Residue replacements in a nanobody designed against PilH

The target is the protein PilH from Geobacteraceae, and the sequence used here may represent one domain of it. The site addressed by the binder, a 118-residue nanobody (VHH), spans helices, a strand and adjoining loops.

Target sequence: MNSWPVLLVEDQPDDQFLTLRTLKKMKISNVAVANEGEEALRVLWGGIASDQRASSLPELIILDLRMPKVDGFQFLERMNTDDRMKRIPVIVLSSSPQESDKARCRALGVKAYLNKPLEPDAFNLVLKKISLS

Starting nanobody sequence: QVQLVESGGGLVQAGGSLRLSCAASGSISRFNIVGWYRQAPGKERELVAAIEIASGGAYYADSVKGRFTISRDNAKNTVYLQMNSLKPEDTAVYYCAAVSWSSASLYWGQGTQVTVSS

A model of the two together, with the target as the first chain:
């Protein structure tokens, strides 16, 4: 399989579990997980993470904003410096959204800003938006 | 706080048409995407159609392609679902739902009943 549908960038194990459970319920498997922004950048720019993701880019990134080392905003800014990487759609999933965070994410090209836990109906709508572009 | 109110449901004979309306209490330009879901008794809720508010791009489930048309009217802050060539299997409660740019939550209407008799 050459496609790699989802990269989940999330540092909290409980939140990883809940998100992966929703994705599995929606028949989305083959999800790679990066535990923070620096690891996510290494995976995307060709670092070794697993044998299932090495040569292709994900079709979607689900991103937490608040992470150690490289946070979600620093991650988004880095993605926007590269023409290939900035084309990858990003959905932000956050536990306590601030209004300034939402506006900043939108300005950085994020496709949607959703609350944790990932809710299937909201995610389904956002996936249809992404498939339209 | 945004409210969504559906209207336009009712009883119609197979082959007939209905137009559903989803009226927002505020500007729909703040929505990212709006969809119509339906739920028949004993079945899971399914997404029927969706419209990206900024572009007007539309998605349709295979079961309704060619029969249903989703549209928006920014001046009236309303999203429409035109339903043509209705079949008994289209019988359901239809719900309007929206993802907002300013709120990370999904907004739901209360639903409107559509009943298609043979």

All complexes described here are modeled, and the binding outcomes are predictions drawn from them, not measurements. Residues are numbered sequentially along each chain, not by an antibody scheme.

In the starting complex, the target's C-terminal helix lies against both the nanobody framework and its complementarity-determining regions (CDRs). Framework residues Tyr37, Arg45 and Trp108 surround target Asp121, binder Ile33, Leu47 and Val99 meet target Leu125, and binder Asn32 and Glu52 engage target Lys129. CDR3 also reaches the target strand around Asn115. Each trial modifies the best design so far, called the parent, and is compared with it.

1. E52D, in CDR2, is predicted to improve binding. Glu52 lies against target Lys129 and forms a salt bridge with it. Asp52, shorter by a methylene group, keeps the bridge without the packing, while binder Trp101 gains contact with target Ala112. The shorter side chain may lose less conformational freedom on pairing with the lysine, although the contacts do not establish this. The variant becomes the parent.

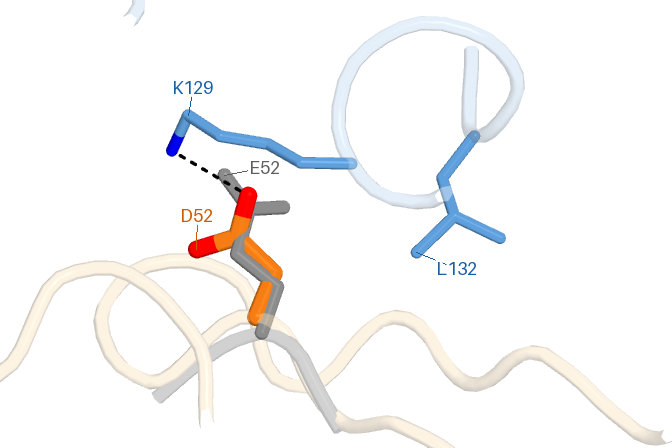
E52D beside target Lys129 and Leu132, with the old side chain in gray, the new one in orange and target residues in blue. Only one of the repeated predictions is pictured each time, with dashes for its possible hydrogen bonds; the text follows the consensus of the predictions, so the two can differ.

2. A58V leaves predicted affinity about the same. Ala58, in CDR2, only grazes target Leu132, and valine does likewise. The extra methyl groups apparently find little surface to bury at this edge of the site, and the parent is retained.

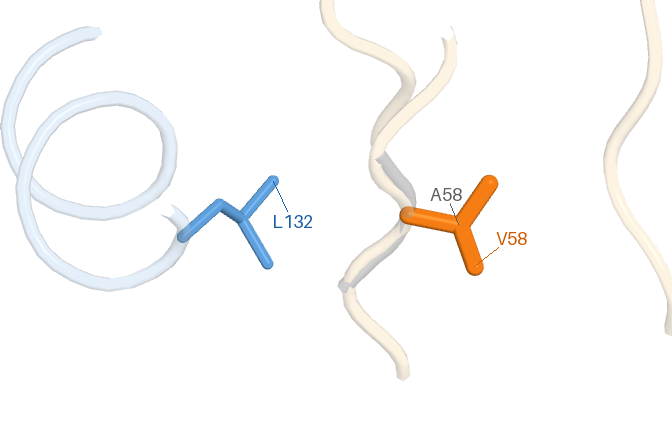
A58V with target Leu132.

3. With S29Q/A97F, predicted affinity is far lower. In the parent, CDR1 Ser29 has marginal contact with target Arg106, as does Ala97, at the base of CDR3, with target Leu125. The variant cannot be placed reliably on the target, so its contacts are unknown. Both replacements add bulk, and this trial alone cannot separate their effects. Neither is kept.

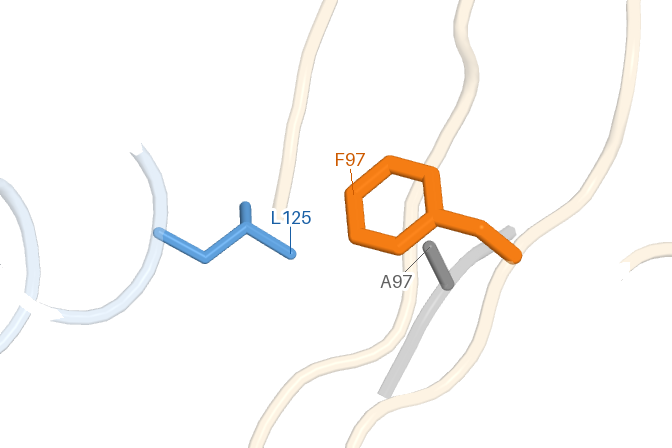
The A97F replacement with target Leu125.

4. I33Y, in CDR1, is predicted to impair binding severely. Ile33 rests against target Leu125 and Lys129. Tyrosine keeps these partners, reaches target Val126 and hydrogen-bonds to the backbone of target Lys111. Binder Leu47 also gains contact with target Asn124, and binder Ala50 and Gly57 with Lys129. However, Lys129 loses its salt bridge to binder Asp52, along with its hydrogen bond and packing with binder Asn32. The ring probably disrupts the polar arrangement around this lysine at a cost that the added contacts do not repay. Ile33 stays.

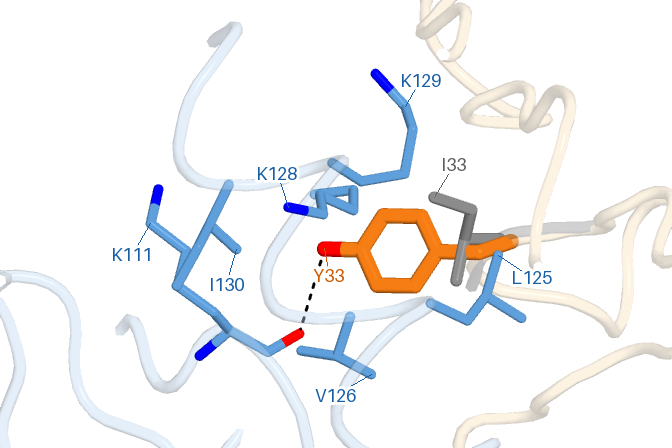
I33Y among target Lys111, Leu125, Val126, Lys128, Lys129 and Ile130.

5. S102N/A104L has no appreciable effect on predicted binding. In the parent CDR3, the Ser102 backbone hydrogen-bonds to target Lys102, while Ala104 lies along target Tyr113, Leu114 and Asn115 and makes a main-chain hydrogen bond with Asn115. Asn102 merely brushes target Glu99 and Lys102, and Leu104 has no persistent partner. The contacts do not explain why these losses are tolerated. The parent is unchanged.

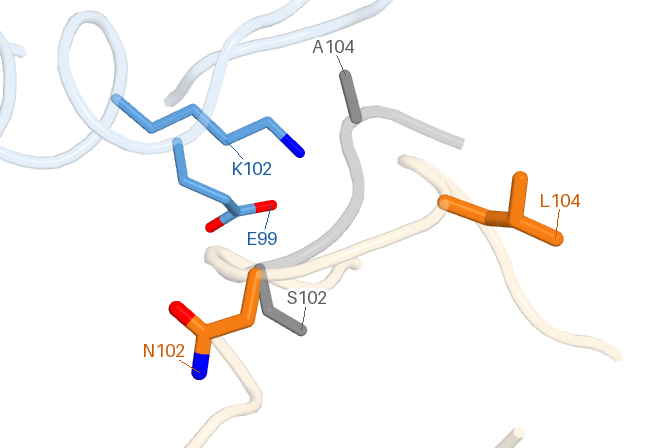
S102N/A104L near target Glu99 and Lys102, with the old binder superimposed on the new pose.

6. A97F alone gives a much lower predicted affinity. The alanine methyl group sits just within reach of target Leu125, whereas the phenylalanine variant yields no dependable binding geometry. A plausible inference is that the space beside Leu125 is too small for a ring. This replacement is sufficient to account for the loss in trial 3 and is discarded.

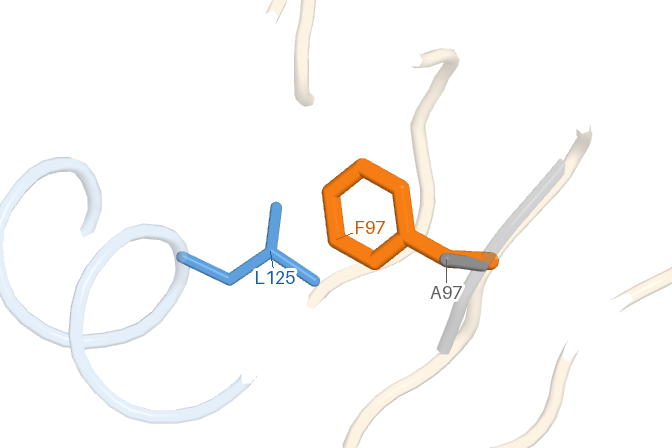
A97F beside target Leu125, with the variant superimposed on the parent's pose.

7. G35I/D52F is predicted to impair binding greatly. Gly35, in CDR1, makes slight contact with target Leu125, and Asp52 pairs with target Lys129. The modeled position of the variant is too uncertain to assign new contacts. Isoleucine may crowd the helix, and phenylalanine cannot form the salt bridge, but either change or both could be responsible. The parent stands.

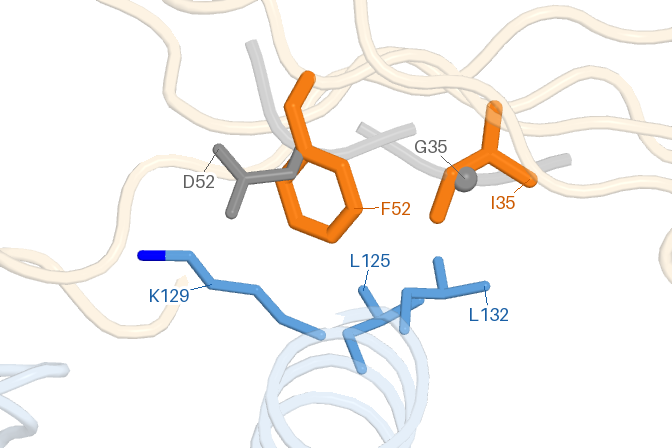
G35I/D52F with target Leu125, Lys129 and Leu132.

8. For A97Y, predicted affinity is far below that of the parent. As with phenylalanine, the light contact between Ala97 and target Leu125 gives way to a complex that cannot be modeled with confidence. The hydroxyl offers no rescue, which points to aromatic bulk as the shared problem. Ala97 is retained.

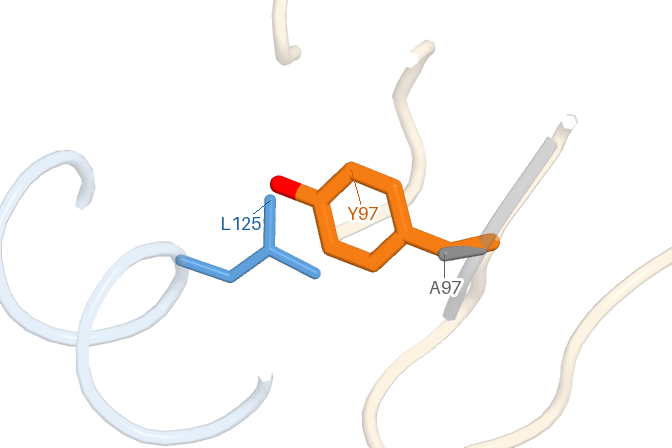
A97Y beside target Leu125, with the variant overlaid on the parent's pose.

9. D52F/W101D sharply lowers predicted affinity. In the parent, Asp52 bridges to target Lys129, and CDR3 Trp101 covers target Arg106, Lys111 and Ala112. No reliable pose emerges for the variant. Although aspartate might seem suited to basic neighbors, it lacks the broad indole surface that can lie against their long side chains. Because the salt bridge is removed at the same time, the loss cannot be assigned to either position. Both replacements are dropped.

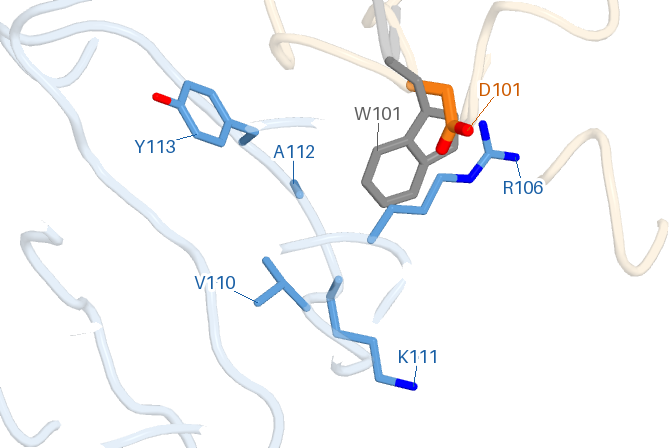
W101D with target Arg106, Val110, Lys111, Ala112 and Tyr113, the variant overlaid on the parent's pose.

10. S29Q alone is predicted to leave binding essentially unchanged. The faint contact of Ser29 with target Arg106 disappears, and glutamine finds no lasting substitute. This is consistent with a peripheral position and supports A97F as the cause of the loss in trial 3. The parent keeps Ser29.

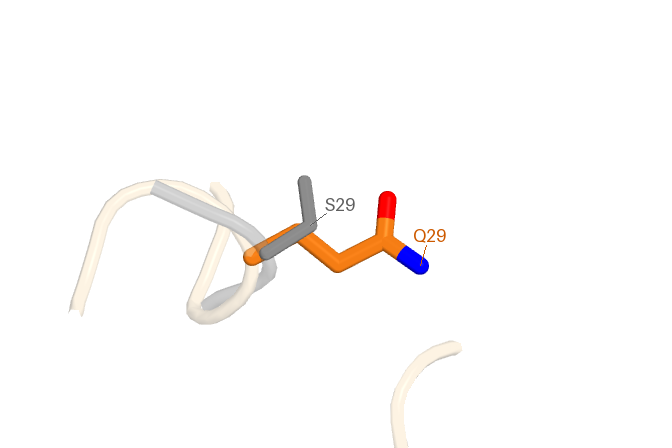
S29Q, with no target residue close enough to be drawn.

11. N32G makes little difference to predicted affinity. Asn32, in CDR1, hydrogen-bonds to the backbone of target Lys111 and to target Lys129, against which it also rests. Glycine retains only a glancing contact with Lys129. Meanwhile, binder Ile33, Asp52 and Trp101 gain packing with target Lys128, Lys129 and Lys102, respectively, which may offset the missing hydrogen bonds. The replacement is not carried forward.

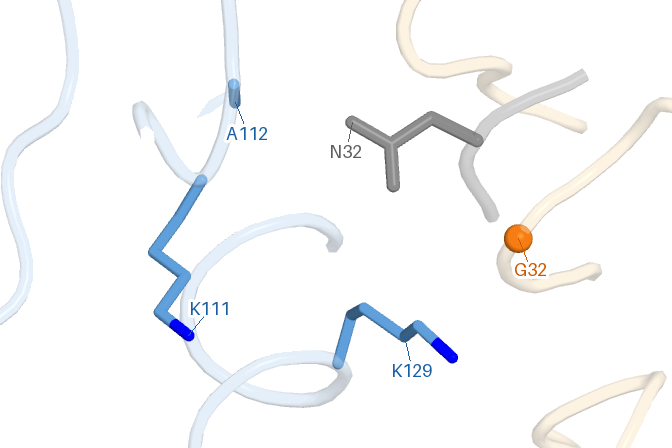
N32G with target Lys111, Ala112 and Lys129.

12. With S29T, predicted affinity stays close to the parent's. Threonine preserves the hydroxyl and adds a methyl group, but it holds no consistent target contact where serine just reaches target Arg106. The position appears indifferent among the polar side chains tried, and serine remains.

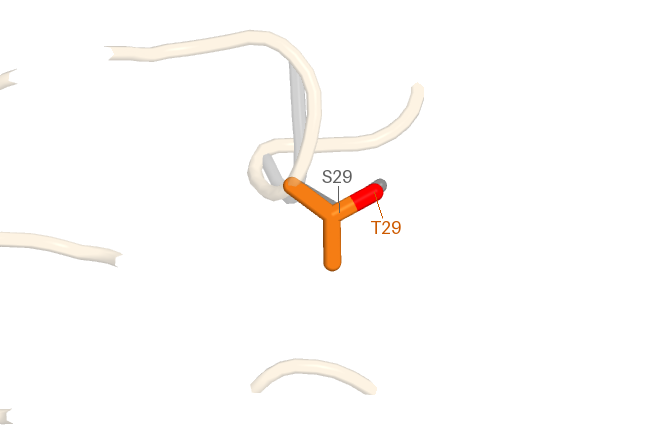
S29T, with no target residue within drawing distance.

13. S105W is predicted neither to improve nor to impair binding appreciably. Ser105, in CDR3, is only in light contact with target Asn115 in this comparison, and tryptophan settles against the same residue. A large nonpolar ring may gain little from covering a polar amide. The parent is retained.

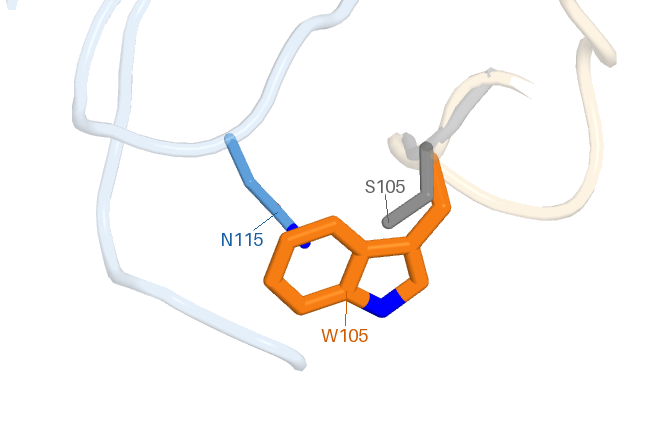
S105W with target Asn115.

14. For S103T/A104G, predicted affinity is higher. In CDR3, Ser103 only skims target Lys102, whereas Thr103 makes a backbone hydrogen bond to target Asn115. Gly104 preserves the main-chain hydrogen bond with Asn115 but gives up the alanine's packing along the strand, and binder Val99 loses contact with target Val126. Glycine's wider range of backbone angles may let the loop align better for hydrogen bonding, though neither replacement is tested alone. Both join Asp52 in the new parent.

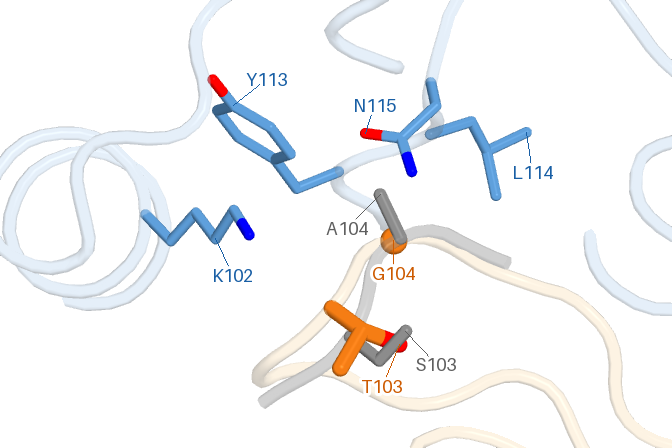
S103T/A104G with target Lys102, Tyr113, Leu114 and Asn115.

15. F31L/S105D produces no clear change in predicted binding. Neither phenylalanine nor leucine at CDR1 position 31 engages the target consistently. Ser105 hydrogen-bonds to target Asn115 in this parent, and aspartate does the same, while the backbone of binder Thr103 gains a hydrogen bond to target Lys102. Exchanging one hydrogen-bonding partner for another plausibly has little net effect. Neither replacement is adopted.

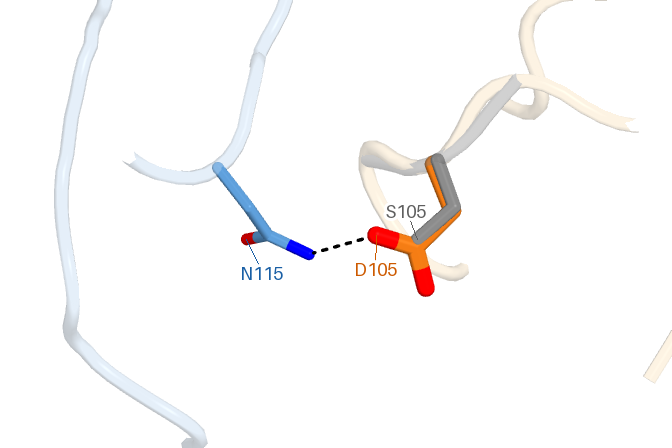
The S105D replacement with target Asn115.

The best design overall is the product of trial 14, carrying E52D/S103T/A104G. Its predicted affinity is far higher than that of the starting nanobody, and its interface is modeled with confidence.

Final nanobody sequence: QVQLVESGGGLVQAGGSLRLSCAASGSISRFNIVGWYRQAPGKERELVAAIDIASGGAYYADSVKGRFTISRDNAKNTVYLQMNSLKPEDTAVYYCAAVSWSTGSLYWGQGTQVTVSS

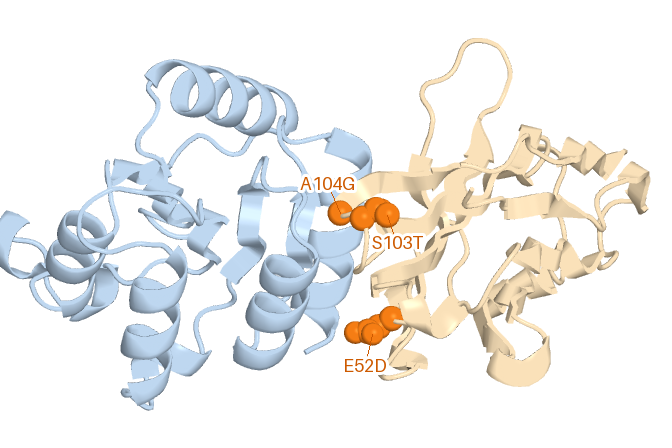
The final complex, with the target in pale blue, the binder in pale orange and the side chains that differ from the start (E52D/S103T/A104G) as orange spheres.

The predictions favor a binder that meets the C-terminal helix of PilH with an aliphatic center flanked by complementary charges. Binder Ile33, Leu47, Val99 and Leu106 cover the surface around target Ala122 and Leu125. On one side, binder Arg45 pairs with target Asp121, supported by Tyr37 and Trp108. On the other, a short acidic residue at binder position 52 pairs with target Lys129. Of these binder positions, only 33 and 52 are varied, so the roles of the others rest on modeled contacts alone.

Along the target strand, the predictions favor backbone hydrogen bonding to Asn115 from binder Thr103 and Gly104 together, with Trp101 providing a broad aromatic face beside target Arg106 and Lys111. Binder positions 29, 31, 32, 58, 102 and 105 tolerate the replacements tried without predicted benefit. The clearest changes to avoid are aromatic rings at positions 33 and 97, near target Leu125, where even a slight contact need not mean spare room. Removing the charge at position 52 together with either enlarging Gly35 or replacing Trp101 with aspartate is also strongly disfavored.